Point mutations in a minibinder against a Flavobacteriaceae general stress protein

Target, a general stress protein from Flavobacteriaceae (possibly a single domain of it): MGLFDSFLHNETPKWPGFSLESMAQLEELIESSFSIPQLVFKHSTRCSISRYVLNDFISGYSFSAPDFGAWYLDLLNFRSISNAVAERLEVTHQSPQLLVIKNGKVVAHGSHEQINSLALSSFLN

Starting binder, 84 residues: QLLFNEDGRPVWFHGKDKDGKTYTVMILVEGNGLLIHMASSDDEDVDVAEIPYDPNETEETNRKALEILREWAEKYGIELERVQ

Predicted complex (target, then binder):
Amino acid sequence: MGLFDSFLHNETPKWPGFSLESMAQLEELIESSFSIPQLVFKHSTRCSISRYVLNDFISGYSFSAPDFGAWYLDLLNFRSISNAVAERLEVTHQSPQLLVIKNGKVVAHGSHEQINSLALSSFLN
Amino acid sequence: QLLFNEDGRPVWFHGKDKDGKTYTVMILVEGNGLLIHMASSDDEDVDVAEIPYDPNETEETNRKALEILREWAEKYGIELERVQ
């Protein structure tokens, strides 16, 4: 079975950080971004491209605390949180999308093919 | 030349229709198949195609992939542009 077929039929991938599921958590990650850069990965669980990109991101992710706070956002179940992220951080919604947040602001973002081209090490404190 | 990478890395296209809605296409070699997926900015799978991939017949595989992209460009009224 090929990699793409496997990703299309698999359960939700294991995320190496937190799941963003509440407004309180959104405020927490924004506040934490003043100390440690924060990542938000928006994922649509019904989108095959989004699943591929997420799995590729996870497989190449080599960071840990205190490098980044890493947050997974399930767009299907938490649409209102996704809307709040786009509005509060002033970045047009895309799916999949990765946001890099420092000092309460998005300092980099990418969608689709751009996500795994972001040089995350360049955002370390 | 080829619309896919034989090493398994995806090839990507972007497109926009007349209303300004954006689309993304991902082409991936997977085992004995070439998977072609299109999604819209509305977080939805719009179309999918799978064609046989034979490493000894890459030109034919590429021709079939090009036919799919041309059909989708017409069907959805989009202009596709390779981005990676």

The binder presents a β-sheet to the target. In the starting design, binder Pro10, Trp12, Met26, Leu28 and His37 lie against a target helix bearing Ser48, Ile49, Tyr52 and Val53, while binder Leu28, Glu30 and Leu35 meet Phe4 in the target's N-terminal helix. Binder Trp12, His14, Thr24, Val83 and Gln84 adjoin the target loop holding His112 and Glu113. A binder loop carrying Asp43 and Asp45 reaches target Ser44, Cys47, Ser48, His93 and Ser95.

All structures and effects on binding come from computation, and none from experiment. Every mutation is made in the binder and compared with the current lead, which at first is the starting design.

1. Applied to the current lead, Glu30Asp is predicted to be binding-neutral. Glu30, on strand 2, rests against target Phe4, and the shorter aspartate touches Leu3 instead. Either way an acidic group sits beside a nonpolar part of the target helix, which may be why the exchange matters little. The lead is unchanged.

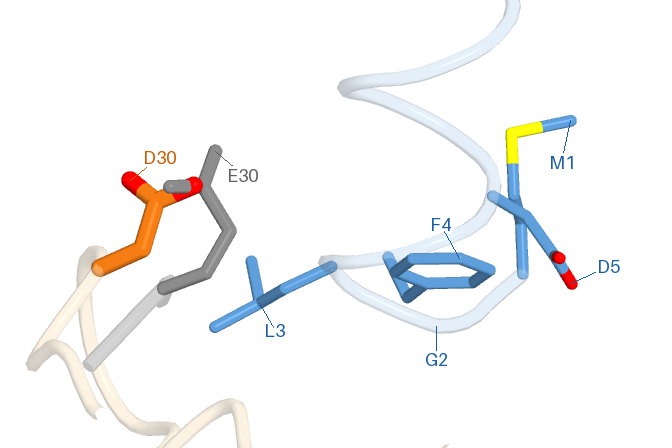
Glu30Asp near target Leu3 and Phe4, with the old side chain in gray, the new one in orange and target residues in blue. The close-ups each come from a single predicted structure, whose polar contacts are dashed; the discussion ignores those that don't recur across predictions.

2. The Asp43Ser variant gives predicted affinity on a par with the lead. Asp43 touches target Ser44 and hydrogen-bonds to His93 and Ser95, whereas serine keeps no lasting contact. The binder shifts: its Glu44 now hydrogen-bonds to target Ser44 and meets Cys47, while its Asp45 loses its bonds to Ser48. The new contacts may offset the losses. The mutation is not retained.

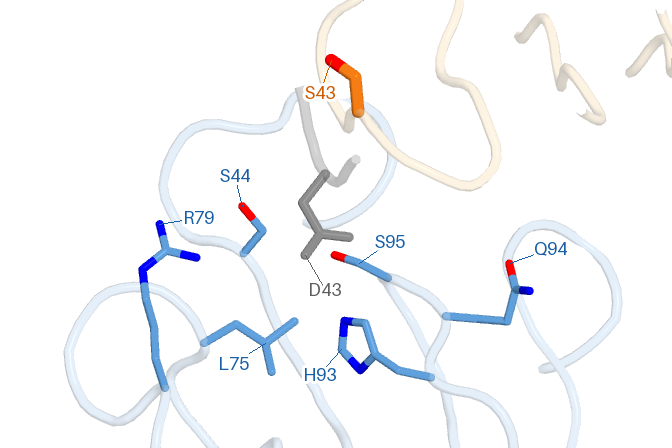
Asp43Ser with target Ser44, His93 and Ser95.

3. For His14Trp, the computed consequence is that binding worsens. His14, on strand 1, hydrogen-bonds to target Glu113, and tryptophan makes no persistent contact with the target. The bulkier ring probably cannot place its NH where the carboxylate can accept it. His14 stays.

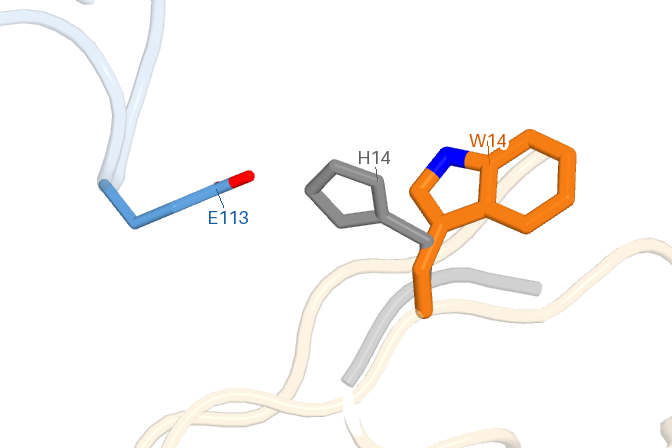
His14Trp beside target Glu113.

4. Asp43Ala, applied to the current lead, is neutral for predicted binding. Alanine gives up the side-chain hydrogen bonds to target His93 and Ser95, but bonds to Ser44 through its backbone and lies against Cys47 and Ser95. Binder Thr24 and Ala39 also settle against Ile49. Taken with the serine design, this suggests that the loop can compensate for losing the carboxylate. The lead keeps Asp43.

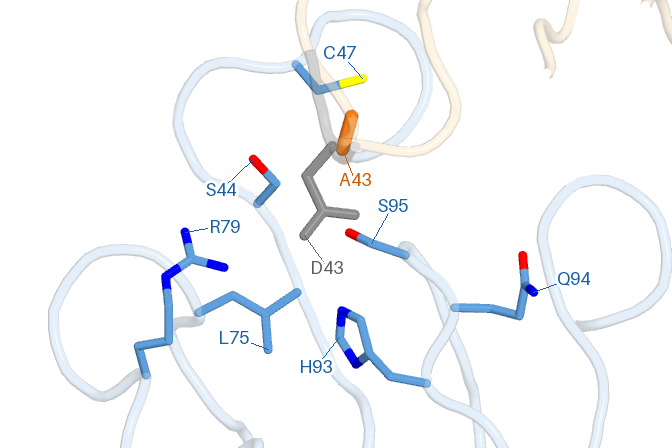
Asp43Ala with target Ser44, Cys47, His93 and Ser95.

5. The Thr24His variant shows a large loss of predicted affinity. Thr24, on strand 2, sits against target His112. Histidine keeps that contact and adds a hydrogen bond to the same residue, and binder Ala39 and Asp43 gain contacts with Ile49 and Cys47. These contacts do not explain the loss. A ring may be costly to fit where a small, β-branched residue suits the strand. Thr24 is kept.

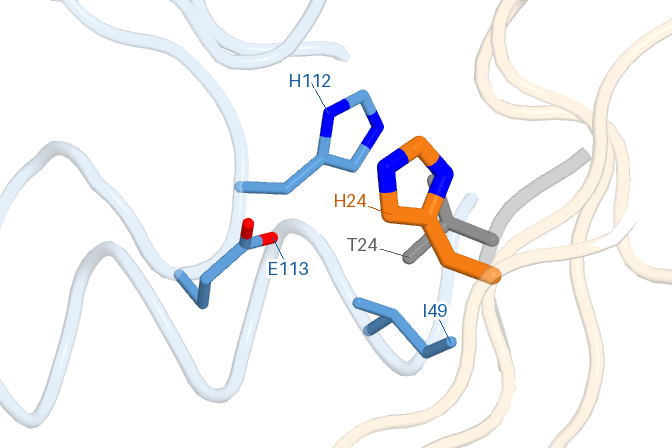
Thr24His with target Ile49, His112 and Glu113.

6. With Ala39Leu, modelled binding worsens sharply. Ala39, on strand 3, only grazes target Cys47 and Ile49, and the leucine design cannot be placed on the target with confidence, so its contacts are unknown. The likely reading is that the gap here admits a methyl group and little more. The mutation is dropped.

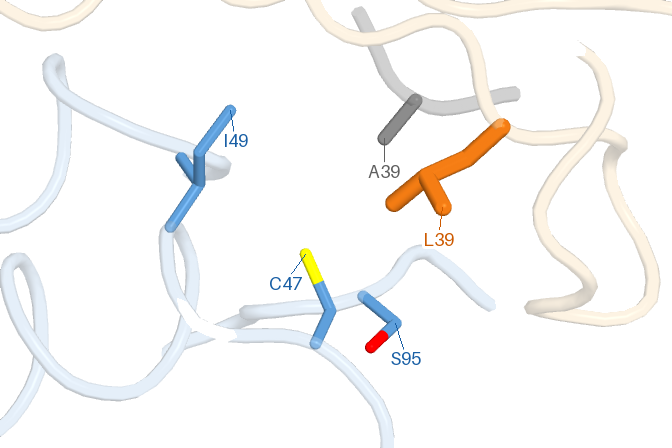
Ala39Leu near target Cys47, Ile49 and Ser95.

7. Introduced into the current lead, Glu30Phe is expected to be binding-neutral. The ring trades glutamate's contact with target Phe4 for Leu3, Ser6 and Phe7. Binder Leu35 gains Leu3 and Phe7, and binder His37 also reaches Phe7. This broader, largely nonpolar contact with the N-terminal helix is apparently not sufficient for a gain, and the lead stands.

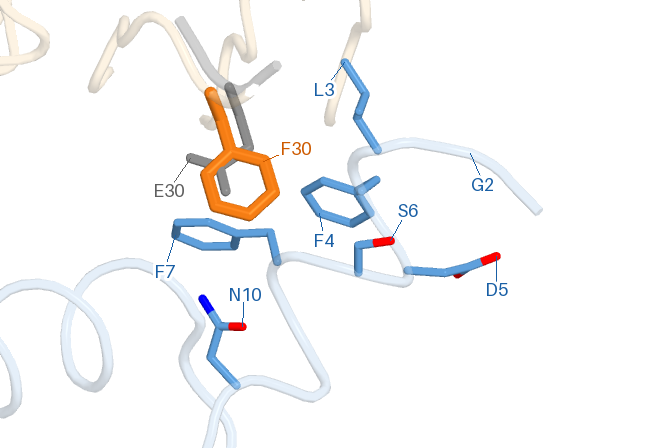
Glu30Phe with target Leu3, Phe4, Ser6 and Phe7.

8. The Glu30Trp variant brings a gain in predicted affinity. In place of the contact with target Phe4, tryptophan lies against Phe7 and Asn10 and hydrogen-bonds to Ser6. Binder Leu35 and His37 gain the same contacts as in the phenylalanine design, so those are unlikely to account for the gain alone. The distinguishing features seem to be the indole's longer reach and its NH donor, which suit a helix face mixing aromatic and polar groups. This design becomes the current lead.

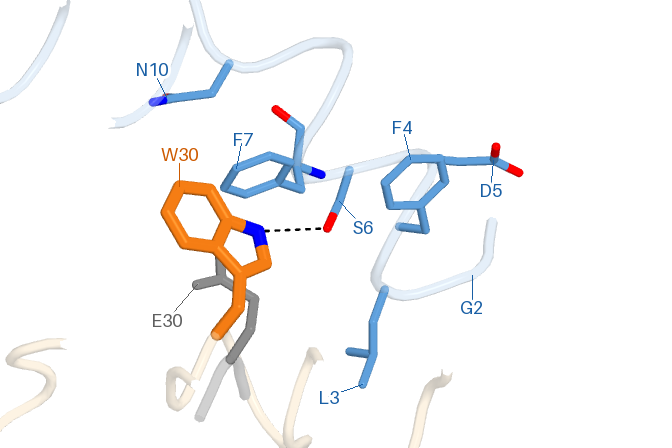
Glu30Trp with target Phe4, Ser6, Phe7 and Asn10.

9. In the case of Asp45Ile, binding is computed to worsen. Asp45 touches target Cys47 and hydrogen-bonds to both the backbone and the side chain of Ser48. Isoleucine retains only the Cys47 contact, and binder Ala39 loses touch with Ile49. A carboxylate is well suited to accepting hydrogen bonds near the start of a helix, and a new bond from binder His37 to Ser48 does not appear to replace it. Asp45 stays.

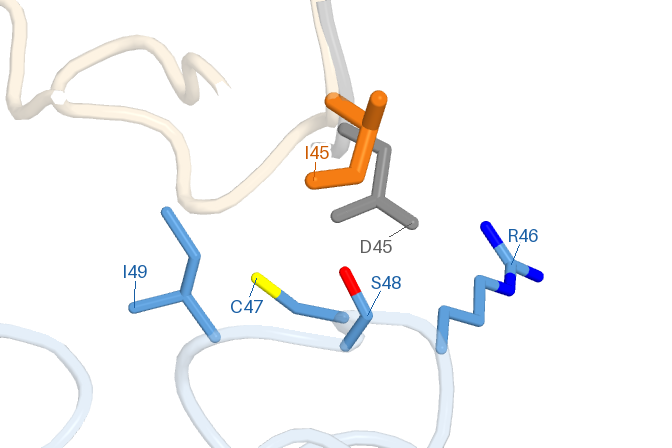
Asp45Ile with target Cys47 and Ser48.

10. Applied to the current lead, Arg9Glu disfavors binding in the prediction. Neither residue at this loop position engages the target consistently, and the only contact lost is between binder Asp45 and target Cys47. The contacts offer little explanation, although reversing a charge could alter longer-range electrostatics or the binder's own structure. Arg9 is retained.

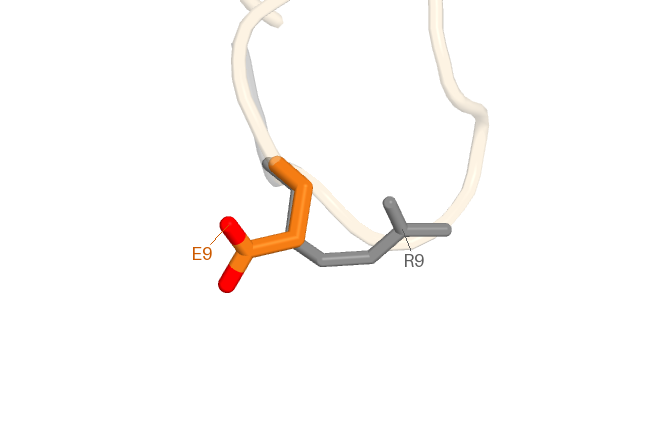
Arg9Glu, with no target residue close enough to be drawn.

11. The Trp30Met variant loses predicted affinity. Methionine still reaches target Phe7 but gives up the Ser6 hydrogen bond and the Asn10 contact. Binder His37 also loses Phe7, and binder Glu50 loses a hydrogen bond to the Phe4 backbone. A flexible nonpolar chain seems able to do only part of the indole's job, and the lead keeps Trp30.

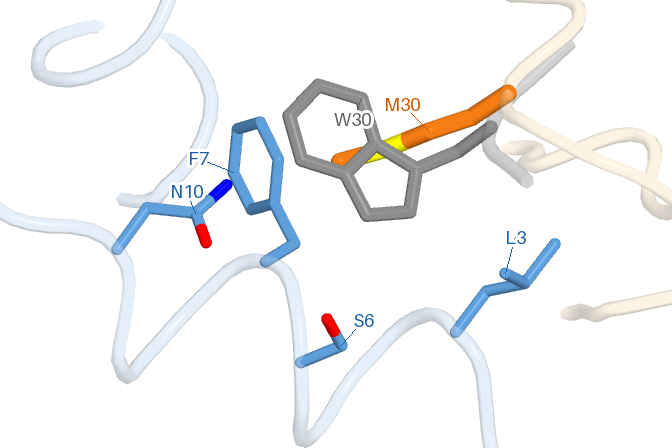
Trp30Met with target Ser6, Phe7 and Asn10.

12. For Met26Ile, predicted binding holds. Met26, on strand 2, spans target Ile49 and Tyr52, while the shorter isoleucine meets only Ile49. Elsewhere, binder His14, Thr24 and Gln84 gain contacts with target His112, Ile49 and Ser117, respectively, as some contacts with Leu3, Phe7 and Cys47 lapse. These changes may roughly cancel, with an aliphatic residue still covering Ile49. Met26 remains in the lead.

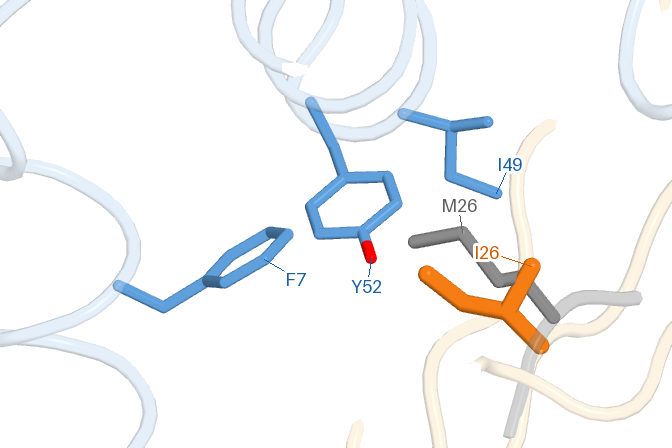
Met26Ile with target Ile49 and Tyr52.

13. Placed in the current lead, Glu50Pro is predicted to disfavor binding. Glu50, on strand 4, touches target Leu3 and hydrogen-bonds to the backbone of Leu3 and Phe4, at the start of the N-terminal helix. Proline maintains none of these contacts. It has no polar side chain and no backbone NH, so it may disturb the strand as well. The mutation is discarded.

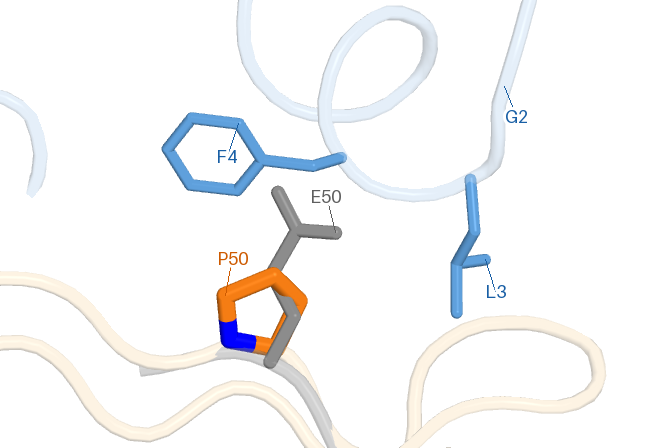
Glu50Pro with target Gly2, Leu3 and Phe4.

14. The His37Phe variant gains predicted affinity. His37, on strand 3, lies among target Phe4, Phe7 and Ile49, and phenylalanine keeps these neighbors and adds Ser48. Binder Leu28, Thr24 and His14 gain contacts with Phe7, Ile49 and His112, respectively, while Ala39 loses Ile49 and Asp43 loses its hydrogen bond to Ser95. The benefit probably comes from replacing a polar imidazole with a nonpolar group in hydrophobic surroundings. This design is the new lead.

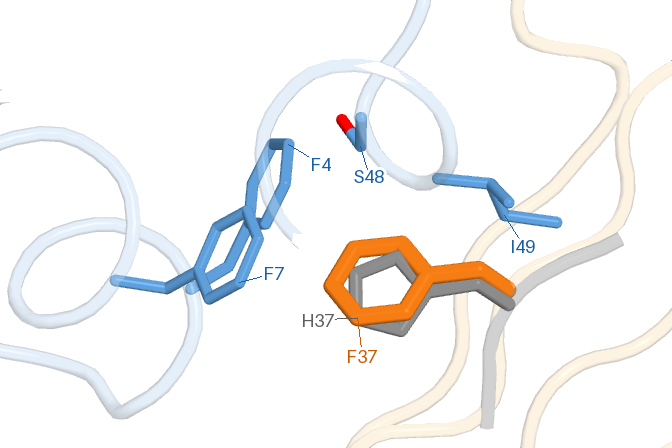
His37Phe among target Phe4, Phe7, Ser48 and Ile49.

15. With Trp30Asn, the expected result is that binding worsens. Asparagine only brushes target Leu3 and Phe7, and the indole's contacts with Ser6 and Asn10 disappear. Binder Leu35 loses Leu3, and binder Glu50 loses its bond to the Phe4 backbone. The amide can donate a hydrogen bond but is probably too short to deliver it here. Trp30 stays.

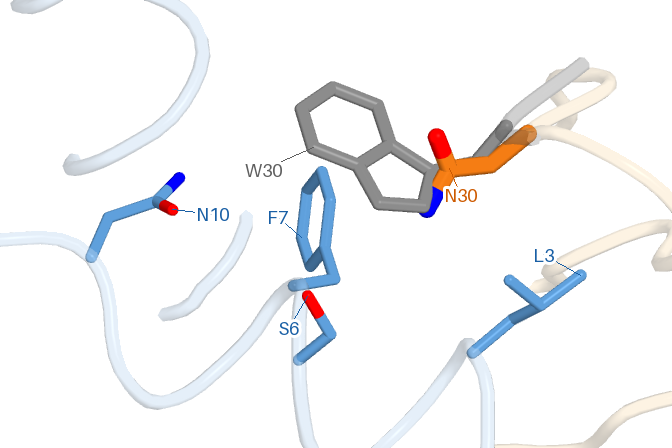
Trp30Asn with target Leu3, Ser6, Phe7 and Asn10.

16. Applied to the current lead, Met26Phe disfavors modelled binding. Phenylalanine touches target Ile49 and Tyr52 just as methionine does, so the direct contacts do not explain the result. Binder Asp43 rearranges, gaining a hydrogen bond to Ser95 but losing a salt bridge with Arg79 and a backbone bond to Ser44. Since isoleucine is tolerated, the rigid ring may simply fit this spot less well than an aliphatic chain. Met26 is kept.

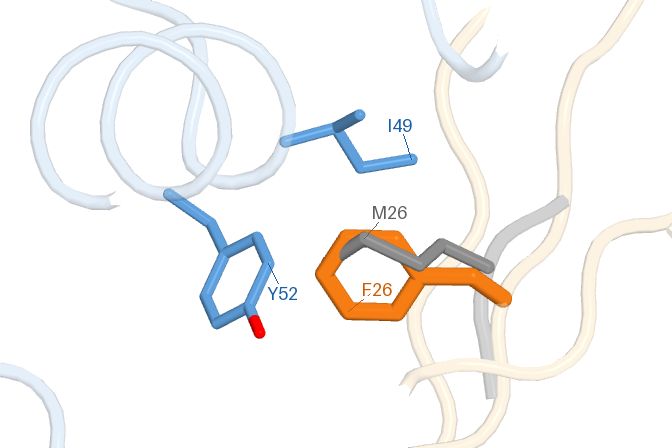
Met26Phe against target Ile49 and Tyr52.

17. The Trp30Ala variant shows a loss of predicted affinity. Alanine scarcely reaches target Leu3 and makes none of the indole's contacts with Ser6, Phe7 and Asn10. Binder Leu28 loses Phe7, and Glu50 again loses its bond to the Phe4 backbone. That bond also lapses with methionine and asparagine, suggesting that Trp30 helps position the target helix against other binder residues. The lead is unchanged.

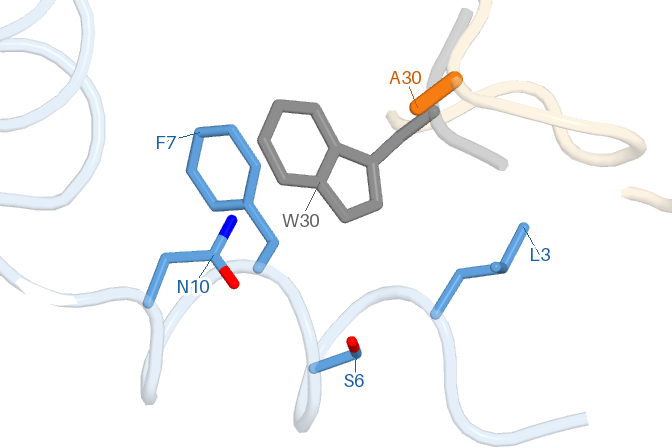
Trp30Ala with target Leu3, Ser6, Phe7 and Asn10.

18. In the case of Phe37Val, computed binding holds. Valine keeps target Phe4 and Ile49 but no longer reaches Phe7 or Ser48. Binder Leu28 and Leu35 lose Phe7 and Leu3, while Ala39 regains Ile49 and Asp43 gains Leu75. The parity suggests that nonpolar character matters more at position 37 than an aromatic ring does. Phe37 remains in the lead.

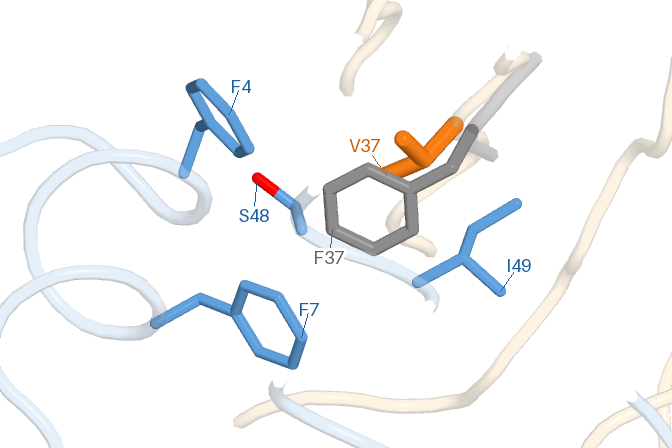
Phe37Val among target Phe4, Phe7, Ser48 and Ile49.

The best design overall carries Glu30Trp and His37Phe. Its predicted binding is far better than that of the starting design, and its interface is modelled with confidence.

Final binder: QLLFNEDGRPVWFHGKDKDGKTYTVMILVWGNGLLIFMASSDDEDVDVAEIPYDPNETEETNRKALEILREWAEKYGIELERVQ

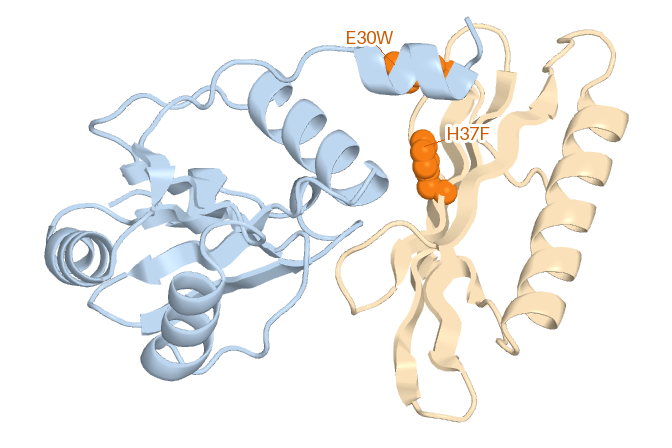
The final complex, with the target in pale blue, the binder in pale orange and the mutated side chains, Trp30 and Phe37, as orange spheres.

The predictions favor a binder that covers the hydrophobic surface formed by target Leu3, Phe4, Phe7, Ile49 and Tyr52. Binder position 30 does best with tryptophan, which lies against Phe7 and Asn10 while hydrogen-bonding to Ser6. Position 37 favors a nonpolar residue, with phenylalanine and valine about equal, and position 26 favors methionine or isoleucine against Ile49. Binder Pro10, Trp12, Leu28, Leu35 and Val48 complete the nonpolar face, although they were not varied.

Around that surface, the predictions favor keeping specific polar partners: binder His14 for target Glu113, Asp45 for Ser48, and Glu50 for the backbone at the start of the N-terminal helix. Position 43 is more permissive, accepting serine or alanine in the starting design.

Added bulk at binder Thr24 and Ala39 is the main thing to avoid, as histidine and leucine there give the largest predicted losses. The models also disfavor tryptophan at 14, phenylalanine at 26, isoleucine at 45, proline at 50, glutamate at 9, and smaller replacements for Trp30.